Scientist: The target is a helix-turn-helix protein from Algoriphagus antarcticus.

Target sequence: MVDLKLITEEDMRLISSRIETLEKKLAELIQEKLSASVDKDFISVKEFIDLIGVSRSTFENMKKEAEPDRFRVDFRKRGRKVFVPYTEVDRFFNQN

Starting nanobody, numbered sequentially along the chain: QVQLQESGGGLVQAGGSLRLSCAASGSILDFPRFGWYRQAPGKQRELVAVIGREFTHYADSVKGRFTISRDNAKNTVYLQMDSLRPEDTAVYYCNAYRPDSPGENYWGQGTQVTVSS

Folding the sequences together gives this model.
């Protein structure tokens, strides 16, 4: 005997969960692409550390700086990549 | 050790041009990051431009008018200043600064730029 099986509530939850996952992944990809296209006021970490003369290790510490009277670099993440506002260069040099 | 000496300042009419030079003693190749700053009377010193190994940066007030460059063969950093305005009047300082090496902050004596209207 072959059962003709209706879509269960569990099947609907799995489908809904997959749709939510795909929607989240699509939103992340769209945001990443939009952020790249509007970021001409941002520079890469490579450019930032070249301009201010620090190592990558020092830059990583500057992201985590907790003391309120020390320079803490502002940054944005897009996926695995980090970007720095162009004006951070001005802020760094003018506070010194 | 780096010692810096600026030259090329002077009096110029608004709309005119000057080229500042910063001659470095010691090897500019070992310390490739330099900046130009300026300080007008009664104001805080402000960044004008920075040159690293690959990149340059300008303050908004001078973008499109000033160009920083360097000539490693002559061990010299330049600031080309075009379309000068009275508000550009200041003493201009060349600077080499390395935050990773605490206390390595070298300044020239400054050169006066005066822009008359």
């Amino acid at each position: 005997m072959v059962d003709l099986k209706l879509i269960t509530e569990e099947d609907m939850r799995l489908i809904s969960s997959r749709i939510e996952t795909l929607e989240k992944k699509l939103a992340e990809l769209i945001q990443e692409k939009l952020s790249a296209s509007v970021d001409k006021d941002f520079i890469s970490v490579k450019e930032f550390i070249d301009l201010i003369g620090v190592s990558r290790s020092t830059f990583e510490n500057m992201k985590k700086e907790a003391e309120p009277d020390r320079f803490r670099v502002d940054f944005r993440k897009r996926g695995r990549k980090v970007f720095v506002p162009y004006t951070e260069v001005d802020r760094f040099f003018n506070q010194n | 050790q780096v010692q810096l000496q600026e030259s090329g300042g002077g009096l110029v009419q608004a709309g005119g041009s000057l080229r500042l030079s910063c001659a470095a003693s010691g090897s500019i190749l070992d310390f490739p990051r330099f900046g130009w700053y300026r300080q007008a009377p009664g104001k805080q010193r402000e960044l004008v431009a920075v040159i690293g190994r690959e990149f340059t940066h300008y303050a908004d007030s001078v973008k499109g008018r000033f160009t920083i460059s360097r000539d490693n063969a002559k061990n010299t950093v330049y600031l080309q200043m075009d379309s000068l305005r009275p508000e550009d009047t200041a003493v201009y300082y060349c600077n080499a600064y390395r935050p990773d090496s605490p206390g390595e902050n070298y300044w020239g004596q400054g050169t006066q730029v005066t822009v008359s209207s």

Colleague: All structures and binding outcomes here are predictions, with no experiment behind them.

Scientist: The first step is G52A/Y58R, in the binder's CDR2. G52 grazes target D50 and L51, and Y58 makes a backbone hydrogen bond to target Y86. What happens?

Colleague: The pair is predicted to diminish binding sharply. No reliable bound structure emerges, and the two mutations' effects can't be separated. The starting design remains the template, the best design so far.

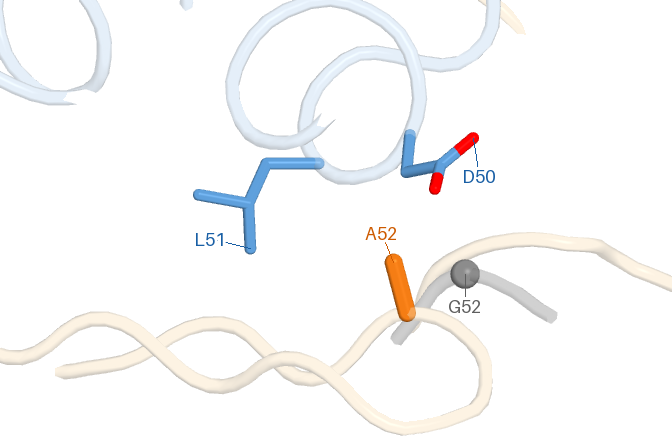
G52A beside target D50 and L51, with the old side chain gray, the new one orange and target residues blue. These views use one predicted model apiece and draw its polar contacts as dashes; some don't hold up in repeat predictions, and the text doesn't count them.

Scientist: What about R33Y/R53F? Binder R33, in CDR1, rests against target I52 and F93, while R53, in CDR2, has a backbone hydrogen bond to target D50.

Colleague: Predicted binding is greatly diminished, and the nanobody has no convincing placement. Exchanging two flexible, positive side chains for rigid rings may spoil the fit near acidic D50, though either mutation could be responsible.

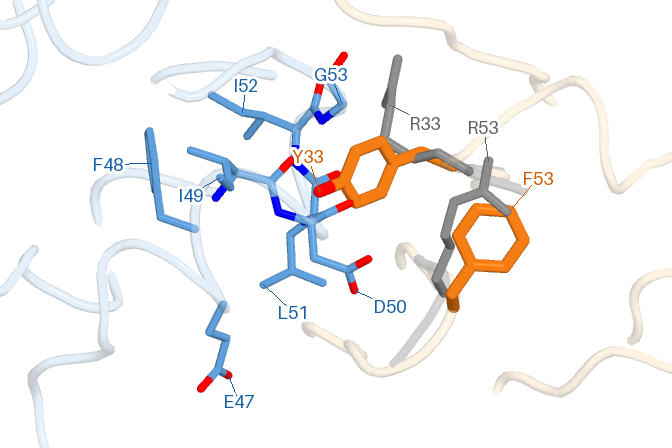
R33Y/R53F laid onto the earlier pose, along target residues E47 to G53.

Scientist: Binder H57, in CDR2, sits among target L51, Y86, V89 and D90, hydrogen bonding to Y86 and D90. How does H57V fare?

Colleague: It is predicted to diminish binding severely, leaving no trustworthy complex. Valine is shorter and its side chain can't hydrogen bond, so it probably sacrifices both packing and polar contacts.

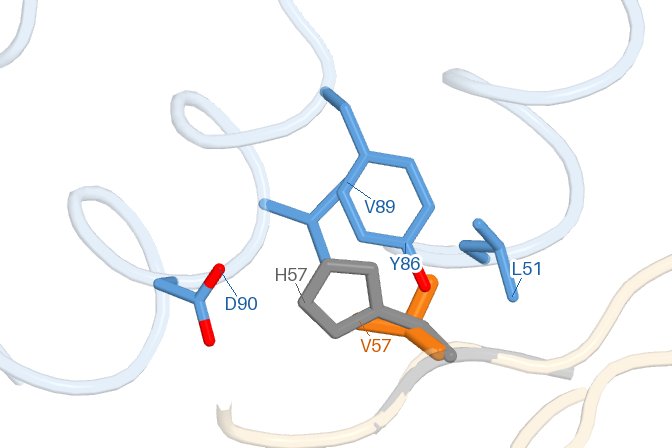
H57V laid onto the earlier pose, with target L51, Y86, V89 and D90.

Scientist: And G52S, at the binder glycine that brushes target D50 and L51?

Colleague: That is predicted to boost binding, and it becomes the template. Serine packs against both residues and hydrogen bonds to D50, while binder R33 gains a bond to the target's L51 backbone. These gains seem to outweigh the costs: binder R53 and E54 lose their backbone bonds to D50, E54 sits near that residue's like charge, and binder F55 leaves target K46.

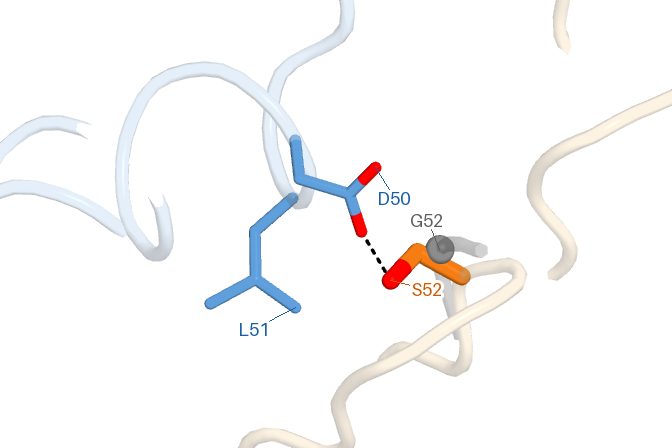
G52S with target D50 and L51.

Scientist: Suppose that serine, bonded to D50 and touching L51, becomes arginine, S52R?

Colleague: Expected binding falls steeply, with no dependable pose. Arginine could in principle pair with aspartate, but there is probably too little room here.

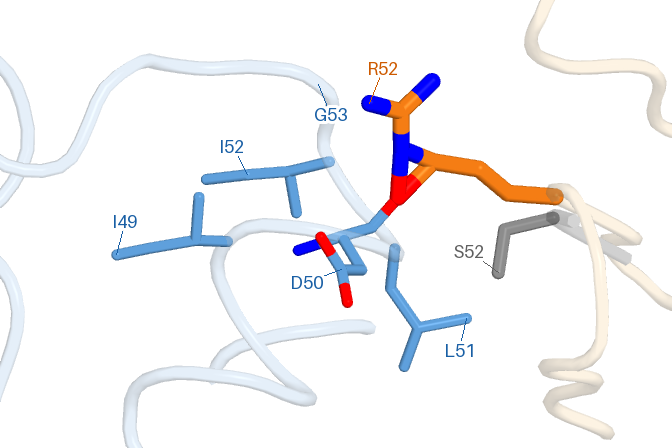
S52R beside target residues I49 to G53.

Scientist: Binder Y58 bonds to target Y86 through the backbone. What does Y58F do?

Colleague: Predicted binding is essentially unchanged, so the template keeps tyrosine. The backbone bond persists, suggesting that the binder's hydroxyl contributes little.

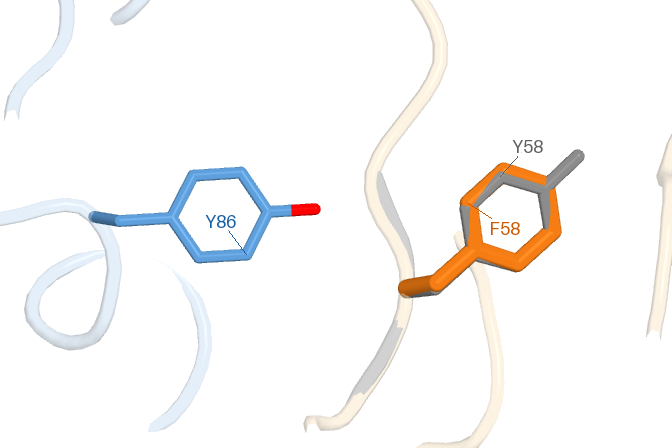
Y58F with target Y86.

Scientist: V50, in the binder's CDR2, leans on target F93. What comes of V50F?

Colleague: The mutation is predicted to diminish binding heavily, and no credible complex forms. Aromatic rings can stack, but a ring here probably crowds a spot that valine already fills.

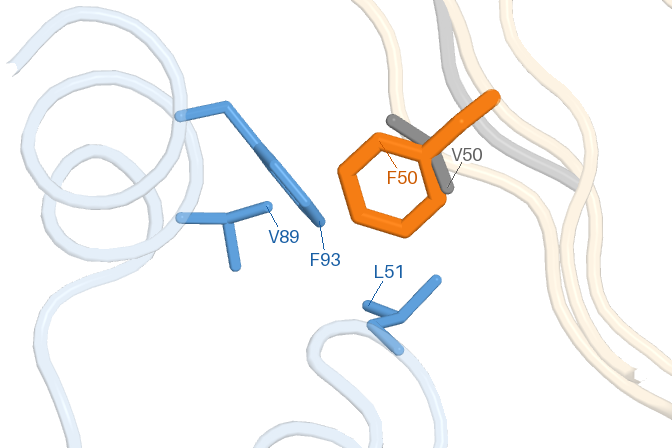
V50F laid onto the earlier pose, near target L51, V89 and F93.

Scientist: How about H57F? The binder's histidine still contacts target L51, Y86, V89 and D90, with hydrogen bonds to Y86 and D90.

Colleague: Modelled binding is much diminished. Phenylalanine still packs against L51, Y86 and V89, but both hydrogen bonds disappear. Contacts regained elsewhere, including binder V50 with target L51, don't compensate. Taken with valine, this suggests that the site needs histidine's polarity as well as its bulk.

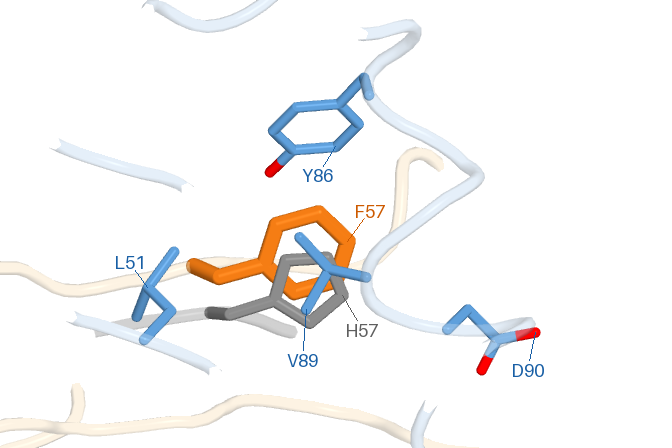
H57F among target L51, Y86, V89 and D90.

Scientist: And Y58L, replacing the binder tyrosine whose backbone bonds to target Y86?

Colleague: Binding is predicted to hold about level, and the template stays. Leucine makes the same backbone bond, so an aromatic ring appears unnecessary.

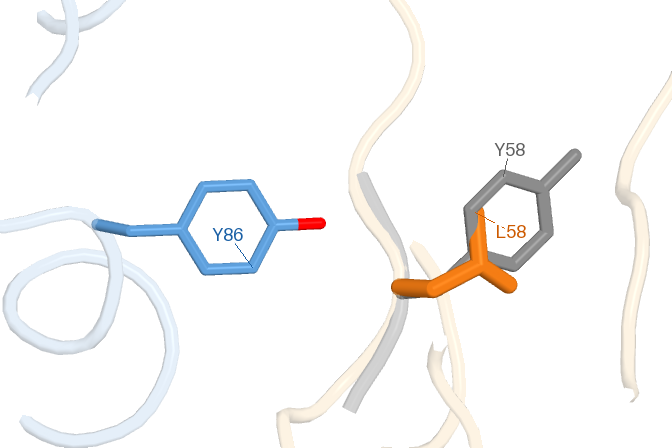
Y58L with target Y86.

Scientist: Binder F55, in CDR2, lies against E47, D50 and L51 on a target helix. What follows from F55L?

Colleague: It is predicted to diminish binding markedly. The nanobody shifts, with leucine keeping D50 and L51 but trading E47 for target I30 and Q31. Binder R33 swaps its bonds to the target backbone at D50 and L51 for one at I52, and framework Y37 bonds to the backbone of target F93. The broad phenyl ring may be what holds the earlier orientation.

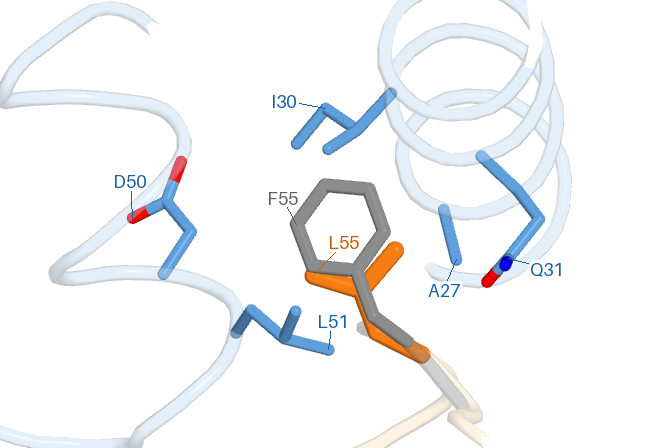
F55L with the old binder laid onto the new pose, near target A27, I30, Q31, D50 and L51.

Scientist: In CDR3, binder P99 packs against G53 in a target loop. What about P99N?

Colleague: This step is predicted to boost binding, and N99 joins S52 in the template. Asparagine only skims G53, but binder Y97 gains a hydrogen bond to the target's L51 backbone, and binder D100 settles against target V54. Binder R33 loses its own L51 bond and its I52 contact. Removing proline may free the loop to place neighbouring residues better.

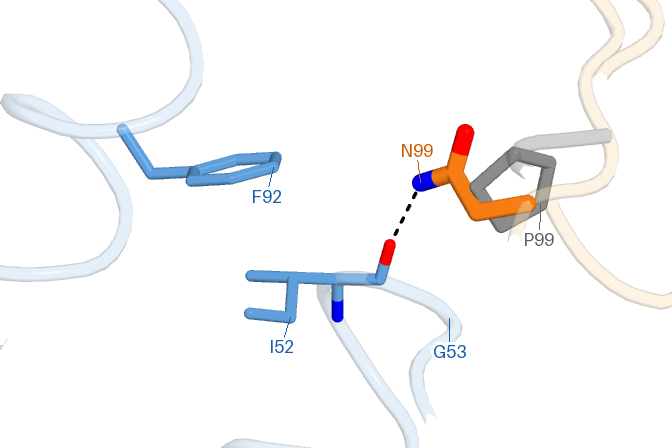
P99N near target I52, G53 and F92.

Scientist: Binder S52 now touches and hydrogen bonds to target D50. How does S52N compare?

Colleague: Predicted binding is strongly diminished, and the bound arrangement is uncertain. Asparagine can also donate hydrogen bonds, so its larger size or different geometry is the likelier problem.

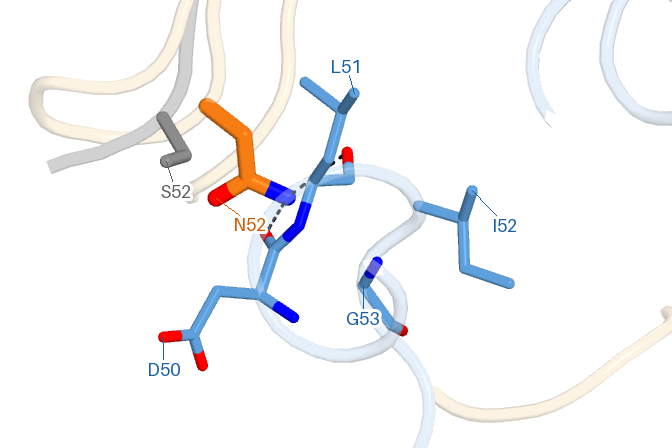
S52N beside target D50, L51, I52 and G53.

Scientist: Take T56W/Y58P, both in CDR2. Binder T56 has only glancing contact with target E47, L51 and Y86, and Y58 has its backbone bond to Y86. What is the result?

Colleague: Together they are predicted to boost binding, and both enter the template. Tryptophan hardly meets E47 and L51, while proline retains the backbone bond. Binder D60, in the framework, gains packing with target T87 and a backbone bond to D90. Binder F55 regains target K46, although H57 loses its packing against D90. Proline might steady the local backbone, but this step alone can't assign credit.

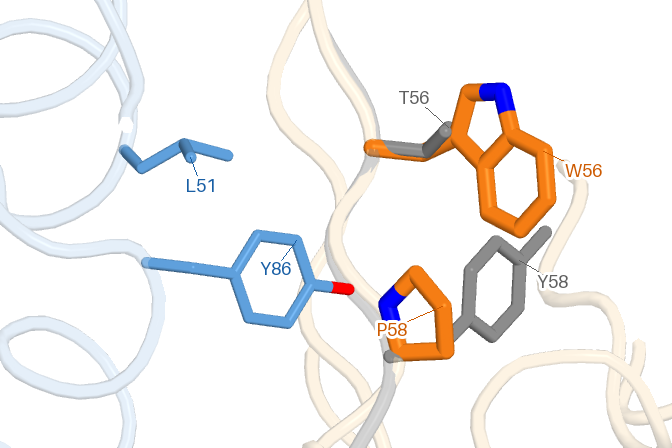
T56W/Y58P with target L51 and Y86.

Scientist: What if W56T restores threonine where the binder's tryptophan grazes target E47 and L51?

Colleague: There is little change in predicted binding, and the template retains W56. Threonine touches those residues just as lightly. Because P58 performs about as well without tryptophan, it probably accounts for the preceding gain.

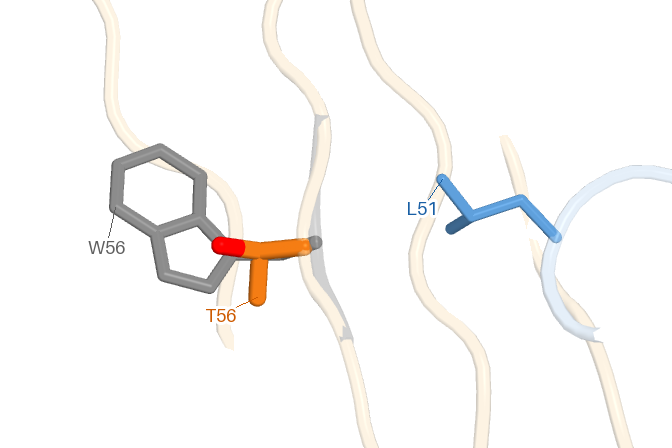
W56T with target L51.

Scientist: And R33L/N99T? Binder R33 now bonds to the backbone of target D50 and packs against G53, which binder N99 just brushes.

Colleague: The pair is predicted to diminish binding drastically, with no reliable placement. Leucine can't reproduce arginine's side-chain hydrogen bond, which is a plausible cause, but N99T may contribute too.

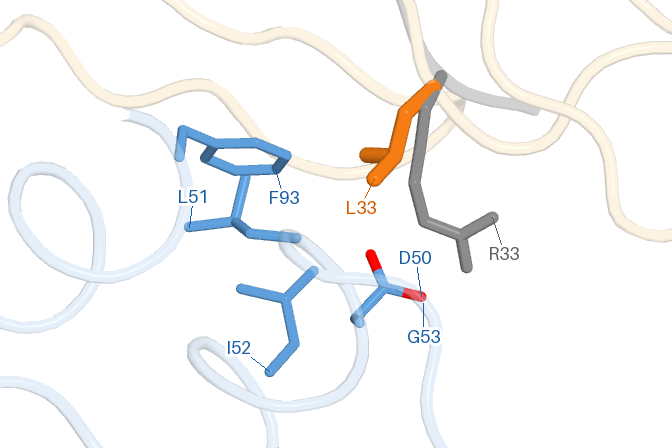
R33L laid onto the earlier pose, with target D50, L51, I52, G53 and F93.

Scientist: What does S52Y do to the binder, where serine sits against target D50 and bonds to it?

Colleague: Computed binding drops far below the template's, and no believable complex results. Tyrosine retains a hydroxyl, but on a large ring that probably can't fit, consistent with arginine and asparagine here.

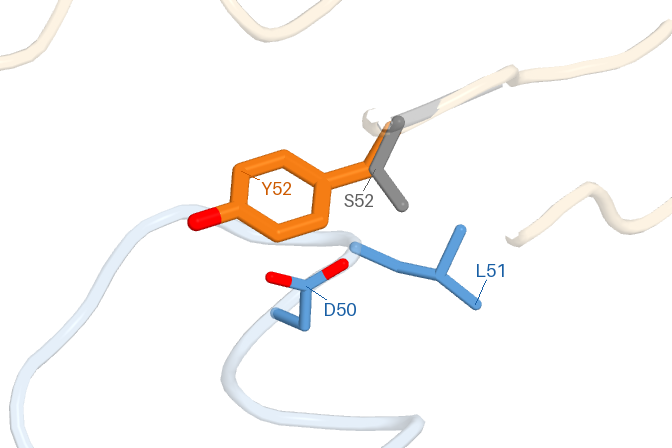
S52Y laid onto the earlier pose, beside target D50 and L51.

Scientist: Which design comes out best overall?

Colleague: The template carrying G52S/T56W/Y58P/P99N. These mutations are predicted to boost binding greatly over the start, and the interface is modelled with confidence.

Final sequence: QVQLQESGGGLVQAGGSLRLSCAASGSILDFPRFGWYRQAPGKQRELVAVISREFWHPADSVKGRFTISRDNAKNTVYLQMDSLRPEDTAVYYCNAYRNDSPGENYWGQGTQVTVSS

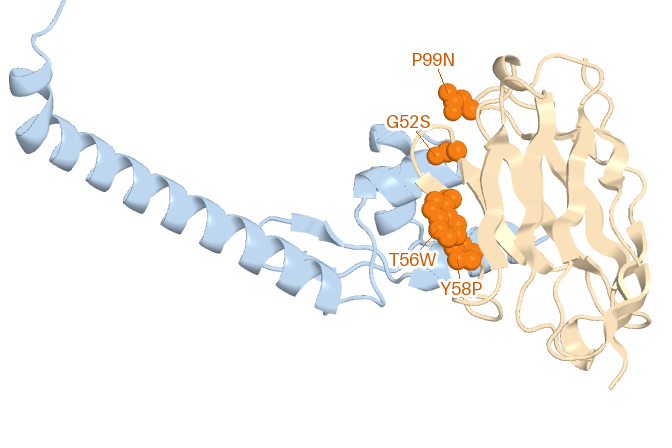
The final complex, with the target pale blue, the binder pale orange and side chains that differ from the start as orange spheres.

Scientist: So what does this target want from a binder?

Colleague: The predictions favor a close CDR2 fit against two helical patches. Along target K46 to L51, they favor a small hydrogen bonding serine at binder position 52 and an aromatic ring at 55, with CDR1's R33 reaching the D50 backbone. Along target Y86 to N94, they favor binder H57, whose polar ring both packs and bonds to D90, and a compact V50 that joins framework Y37 and L47 around target F93.

Elsewhere on the binder, backbone shape seems to matter more: proline is favored at 58, asparagine is preferred to proline at 99, and 56 accepts threonine or tryptophan. The predictions argue against side chains larger than serine at 52, a bulky ring at 50, leucine at 55 and nonpolar replacements at 57. Replacing R33 also looks risky, although that evidence comes only from paired mutations.